Biochemist: The target is glucose-inhibited division protein B from Zoogloeaceae: MPARNLLVAIVTTLALAACGTDRTTAEDVSLAELAARPQAYDDRTVRTRGIVRGFDDPRHYWLEDPQINRVGLEPMNVIAPHLDREVTIVGRFSFSRDRGRRIRIDGIEAYDAAR

The starting minibinder is: MSELARKLREEMKKAIYRLIKEFKEARPPLEVLAKKFFRAVRKVVYSILEKNASKLTVEEIDDLQDEMNEVAVSLLEELLEELEEEEEEEEEEA

Predicted complex (target, then binder):
């Protein structure tokens, strides 16, 4: 519960910096950036690009870039049809030491469709 | 970690050590070296996982990939330092 005091301080500062980062707007961010500073994006809606990889048995899917920065993808029934394709994922990013980096998908955009 | 996962760990490490040696000998341009090396590592690790995935847990798949990425980064950093040292020696002799 002590982390709530830090959240209140952030809200106060945000009120003074009206043109800053907006938590309700999807942020364009690379997988490399999500891997480097995952806590900065925790519980934020992100827009990121990569190739869908994974296996159906055991069922486990992720998005990766050429440097093998990975983020887990949920729900898997939504992402499985895109296996081995490059996509743009919009969704809620979360990070914890136990579960790692994950995105709960809000939308999947093909390159030509997402433009 | 299961016995299979331990065997695959060693197989993957051996493959990555072979790759870095091949890259050291081939000497691709520095500006693409890292990209090409990680692509080769990715291909080998994913190929091994693909052949064995149904016998591994999700945690084992993640742990193997994380460890091999760490191995790859470490070996690449060593290679880049070695190549930078060679460049300095050549400048001093010239």
């Amino acid at each position: 519960m002590p982390a709530r005091n830090l959240l209140v301080a952030i809200v106060t500062t945000l009120a003074l910096a009206a043109c800053g980062t907006d938590r309700t707007t999807a942020e364009d961010v690379s997988l490399a950036e999500l891997a480097a500073r995952p806590q900065a994006y925790d519980d934020r809606t992100v827009r990121t690009r990569g190739i869908v990889r994974g296996f159906d048995d055991p069922r486990h899917y992720w998005l990766e870039d050429p440097q093998i920065n990975r983020v887990g993808l949920e729900p898997m029934n939504v992402i499985a049809p895109h296996l081995d394709r490059e996509v743009t994922i919009v969704g809620r990013f979360s990070f914890s030491r136990d579960r790692g980096r994950r995105i709960r998908i809000d939308g999947i955009e093909a390159y030509d469709a997402a433009r | 970690m299961s016995e299979l996962a331990r065997k695959l760990r060693e197989e993957m490490k051996k493959a990555i050590y072979r790759l870095i040696k091949e890259f050291k000998e081939a000497r691709p341009p520095l500006e693409v070296l890292a990209k090409k090396f990680f692509r080769a590592v990715r291909k080998v690790v994913y190929s091994i996982l693909e052949k064995n995935a149904s016998k591994l847990t999700v945690e084992e798949i993640d742990d193997l990939q994380d460890e091999m990425n760490e191995v790859a980064v470490s070996l690449l950093e060593e290679l880049l330092e070695e190549l930078e040292e060679e460049e300095e020696e050549e400048e001093e002799e010239a």

Structural biologist: All structures here are computed, and each outcome is a prediction from a modelled interface, not a measurement.

Biochemist: What does E50I/S54H do to the binder?

Structural biologist: Predicted affinity falls sharply. Originally, binder E50 rests against target F55, and binder S54 shares a backbone hydrogen bond with target D57. The variant has no reliable placement on the target, and either replacement could be responsible.

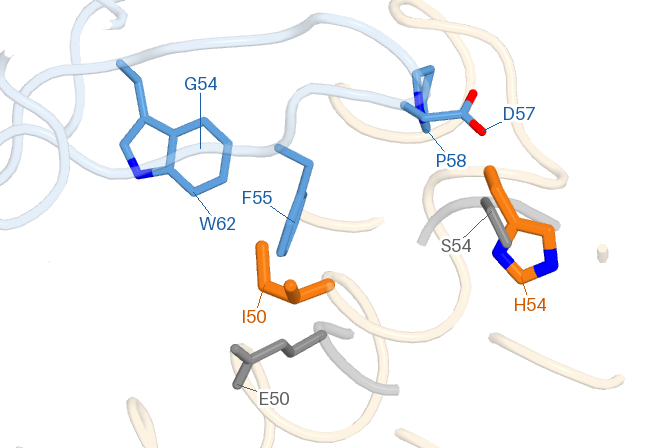
E50I/S54H on the earlier pose near target F55 and D57, with old side chains gray, new ones orange and target residues blue. The close-ups each come from a single predicted structure, whose polar contacts are dashed; the discussion ignores those that don't recur across predictions.

Biochemist: What about F38R/E50M/D62N?

Structural biologist: It is expected to be a much weaker binder, with no dependable pose. Binder F38 originally covers target Q67 and I68, E50 meets target F55, and D62 hydrogen-bonds to target H60. Putting a charge beside an oily isoleucine may be costly, but the three effects cannot be separated.

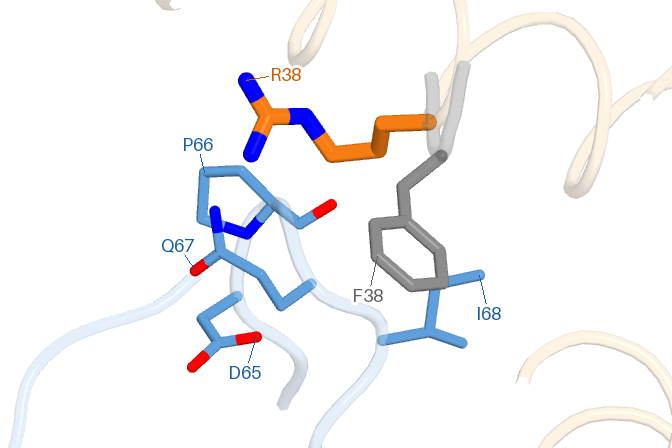
F38R on the earlier pose, beside target Q67 and I68.

Biochemist: And L49S?

Structural biologist: The modelled interface deteriorates badly. Binder L49 lies against target F55, and with serine the docking becomes uncertain. A small hydroxyl-bearing side chain probably cannot supply the hydrophobic cover this ring needs.

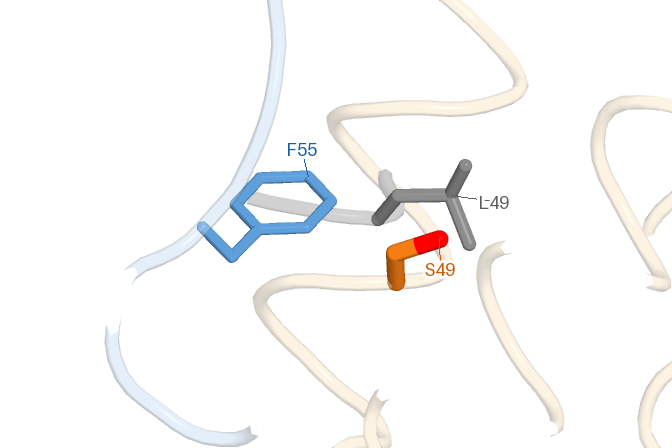
L49S on the earlier pose, next to target F55.

Biochemist: How does Q65E fare?

Structural biologist: Predicted affinity is far lower. Binder Q65 sits against target W62 and R70, while glutamate yields no convincing complex. Although an arginine is nearby, partly burying a charge beside tryptophan may cost more than pairing could repay.

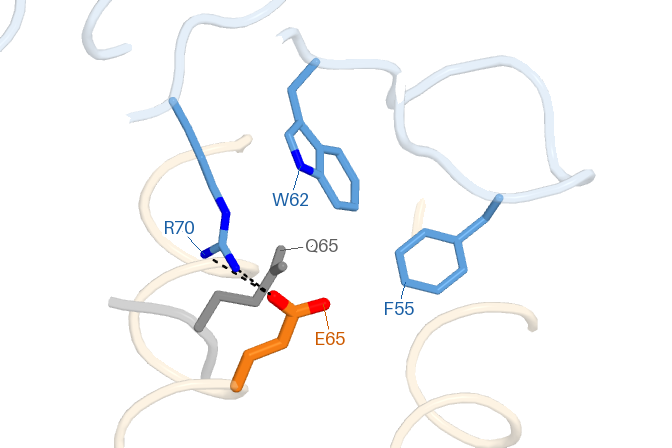
Q65E with target F55, W62 and R70.

Biochemist: What happens with Y46A?

Structural biologist: It is far inferior by the score. Binder Y46 touches target R53, F55 and W62 and hydrogen-bonds to the target's G54 backbone. Alanine presumably leaves a gap across this patch, and no trustworthy pose emerges. The starting sequence remains the working design.

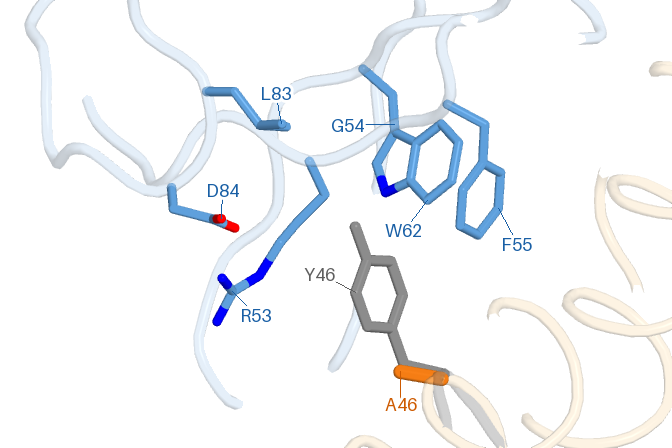
Y46A on the earlier pose, among target R53, G54, F55 and W62.

Biochemist: And N69Q?

Structural biologist: Predicted affinity rises sharply, and this becomes the working design. Binder N69 only grazes target Q67 and I68. Glutamine lies against I68 and hydrogen-bonds to both the Q67 backbone and the target's own N69. One extra methylene apparently brings the same amide within reach of these partners.

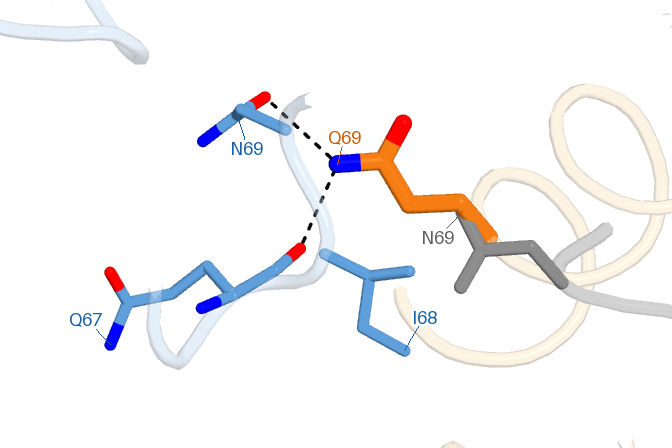
N69Q with target Q67, I68 and N69.

Biochemist: What does N52Y/Q65M do?

Structural biologist: The modelled interface improves, and both replacements are kept. Binder position 52 has no persistent target contact before or after. Methionine at 65 retains the contact with target R70 but loses W62. Meanwhile, binder Y46 trades its hydrogen bond to target G54 for bonds to W62 and E64, while binder V41 and R42 lose some packing. A flexible, nonpolar side chain may help the interface settle, but neither replacement is tested alone.

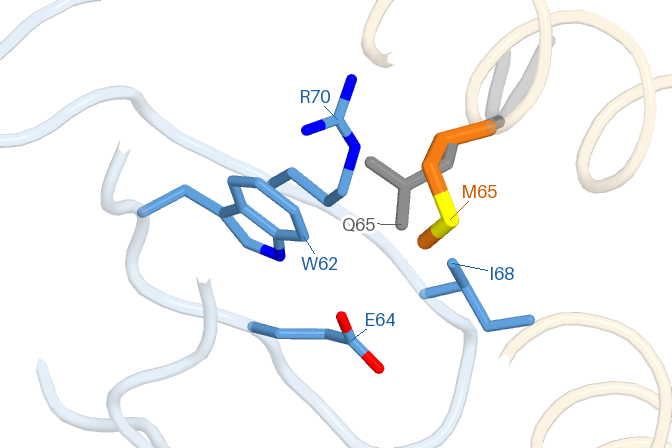
Q65M amid target W62, E64, I68 and R70.

Biochemist: How about R42M/I61Q/Q69Y?

Structural biologist: Predicted affinity drops steeply, and the binder's placement is unresolved. Replacing binder R42 removes a positive charge near target R53, which might seem helpful. But I61Q puts a polar group where isoleucine meets target F55, P58 and W62, and Q69Y removes the amide bonded to target Q67. Those losses could outweigh any relief.

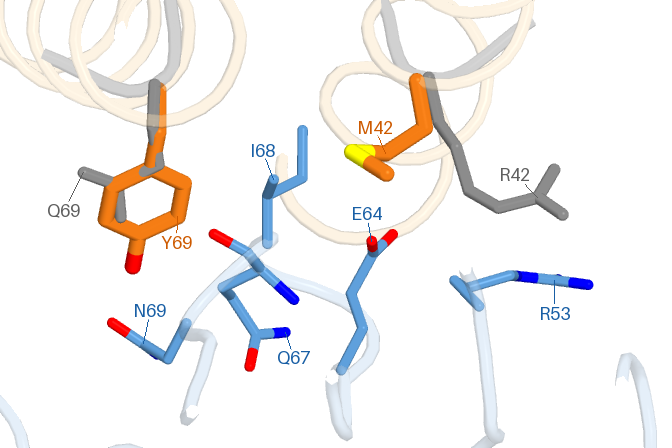
R42M/Q69Y on the earlier pose, near target R53, E64, Q67 and I68.

Biochemist: And R42W/I61T/D62H?

Structural biologist: This is expected to be a far weaker binder, and its pose shifts. Tryptophan reaches target I68, but threonine keeps only target F55 from isoleucine's contacts. Histidine preserves the hydrogen bond to target H60 while forfeiting aspartate's salt bridge to target R70. Binder F38 and Y46 also lose contacts, so the damage appears distributed.

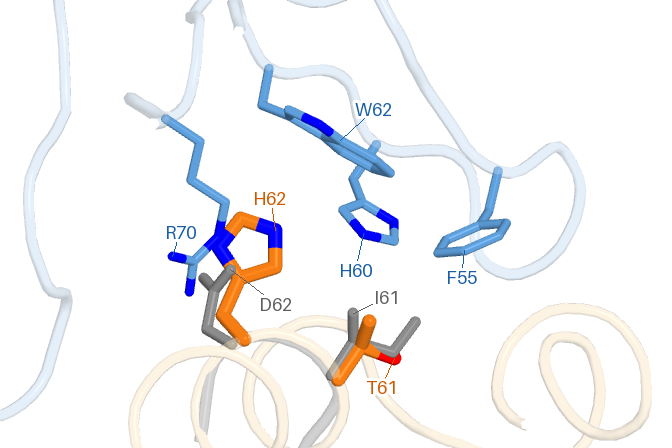
I61T/D62H near target F55, H60, W62 and R70, with the old binder laid onto the new pose.

Biochemist: What comes of A53T?

Structural biologist: Predicted affinity is about the same, so the working design keeps alanine. Threonine still touches target F55 and adds a hydrogen bond to the target's D57 backbone, with some packing rearranged elsewhere. The new bond may merely repay the cost of displacing water.

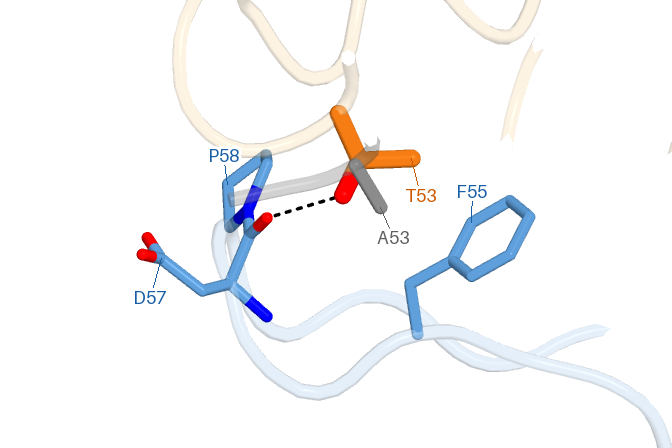
A53T beside target F55, D57 and P58.

Biochemist: And R42Q/L49D?

Structural biologist: The modelled interface deteriorates severely, leaving no credible pose. Glutamine removes the like charge near target R53, but aspartate puts a carboxylate where leucine covers target F55. Together with L49S, this makes position 49 the likelier cause.

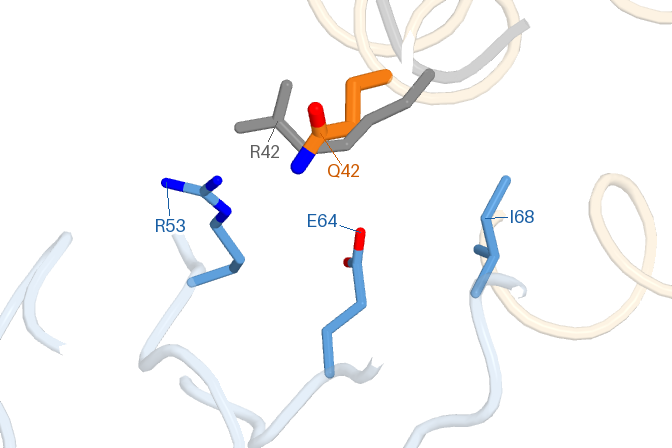
R42Q on the earlier pose, near target R53, E64 and I68.

Biochemist: What about K7R?

Structural biologist: It is essentially level by the score and is not kept. Neither side chain, on the binder's first helix, makes lasting contact with the target, and the charge is conserved.

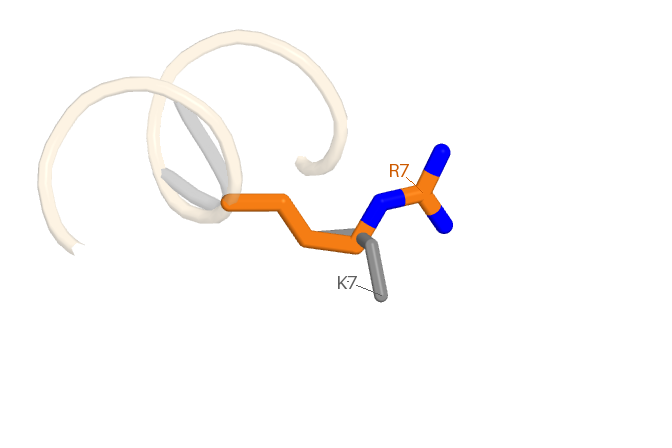
K7R, with no target residue close enough to draw.

Biochemist: How does Y46H compare?

Structural biologist: Predicted affinity hardly moves, and tyrosine stays. Histidine keeps the contact with target R53 and the hydrogen bond to target E64. It loses target W62, which binder M65 now touches. Given the alanine result, a ring that can hydrogen-bond seems to be what matters here.

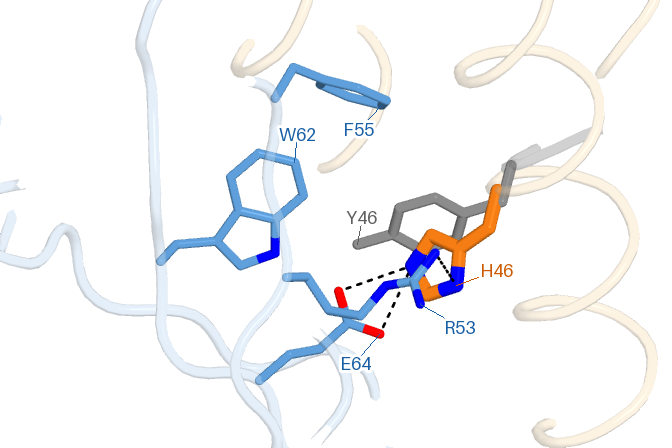
Y46H with target R53, F55, W62 and E64.

Biochemist: And R42H?

Structural biologist: It is expected to bind about equally well, so arginine remains. Histidine removes the like-charge pairing with target R53 and hydrogen-bonds to target E64. That looks favorable, and the contacts do not explain the lack of gain.

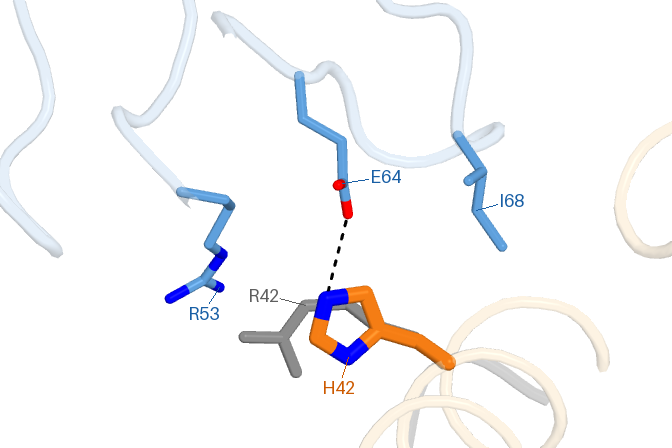
R42H beside target R53, E64 and I68.

Biochemist: What does V45L/A53T/E59K give?

Structural biologist: Predicted affinity is higher, and all three enter the working design. Binder position 45 makes no sustained target contact either way. T53 again bonds to the target's D57 backbone, and K59 reaches the backbone of target R97, whereas glutamate has no regular partner. Binder Y46 gains target F55 and R70 but leaves R53, and binder I61 loses target F55 and W62. Since A53T alone is neutral, the gain probably involves the other replacements or the combination.

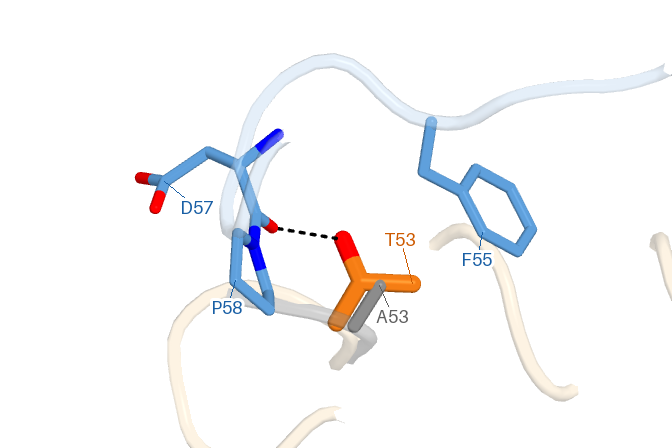
A53T near target F55, D57 and P58, with the old binder laid onto the new pose.

Biochemist: How about L49K/I61L/E84L?

Structural biologist: It is greatly inferior by the score, with no well-defined docking. Binder L49 had covered target F55 and I61 had touched target P58, while E84 had no stable contact. Lysine is the main suspect, since every variant with a polar residue at 49 fares badly, though it is not isolated here.

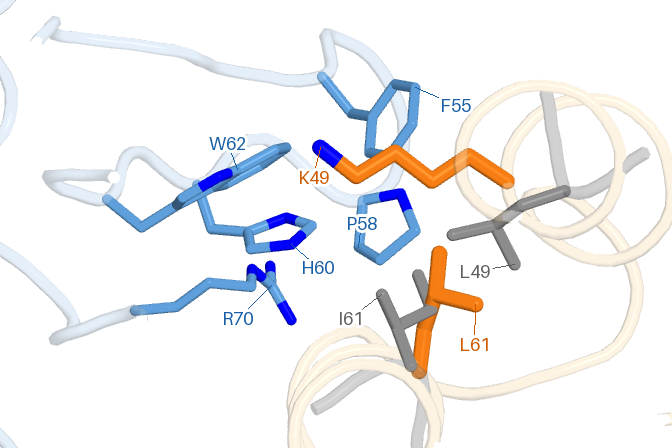
L49K/I61L on the earlier pose, near target F55, P58 and W62.

Biochemist: And K59A/I61Y?

Structural biologist: Predicted affinity falls, so neither is kept. Alanine gives up the hydrogen bond to target R97 and only brushes D98. Tyrosine contacts target F55 and H60 instead of P58, and binder T53 loses its bond to target D57. The new packing apparently fails to offset those losses.

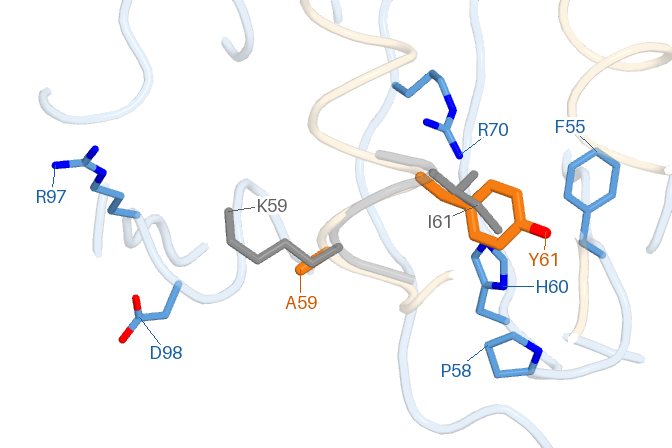
K59A/I61Y with target F55, P58, H60, R97 and D98.

Biochemist: Which design comes out best overall?

Structural biologist: The one carrying V45L/N52Y/A53T/E59K/Q65M/N69Q, with a confidently modelled interface and far higher predicted affinity than the start: MSELARKLREEMKKAIYRLIKEFKEARPPLEVLAKKFFRAVRKVLYSILEKYTSKLTVKEIDDLMDEMQEVAVSLLEELLEELEEEEEEEEEEA

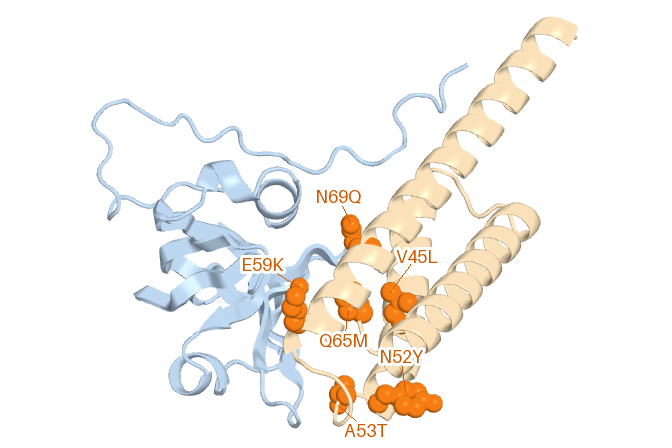
The final complex, with the target pale blue, the binder pale orange and side chains that differ from the start as orange spheres.

Biochemist: So what does this target want from a binder?

Structural biologist: The predictions favor two helices that cover its exposed hydrophobic residues. Binder L49 supplies a nonpolar side chain for target F55, and position 46 suits a hydrogen-bonding ring, tyrosine or histidine, near target W62 and E64. Binder F38 and V41 cover target I68, while V58 and I61 meet target P58, though none of these four is tested alone.

Around that core, they favor polar groups with enough reach. Glutamine at binder 69, bonding to target Q67 and N69, is the clearest single gain. The acidic binder residues D62 and D66 pair with target R70, R101 and R102. Binder M65 against target R70, and T53 and K59 bonding to the target backbone, belong to favorable combinations without individual proof.

The predictions argue against polar or charged residues at binder 49, alanine at 46 and glutamate at 65. They also caution that an added hydrogen bond, as with A53T or R42H alone, need not raise predicted affinity.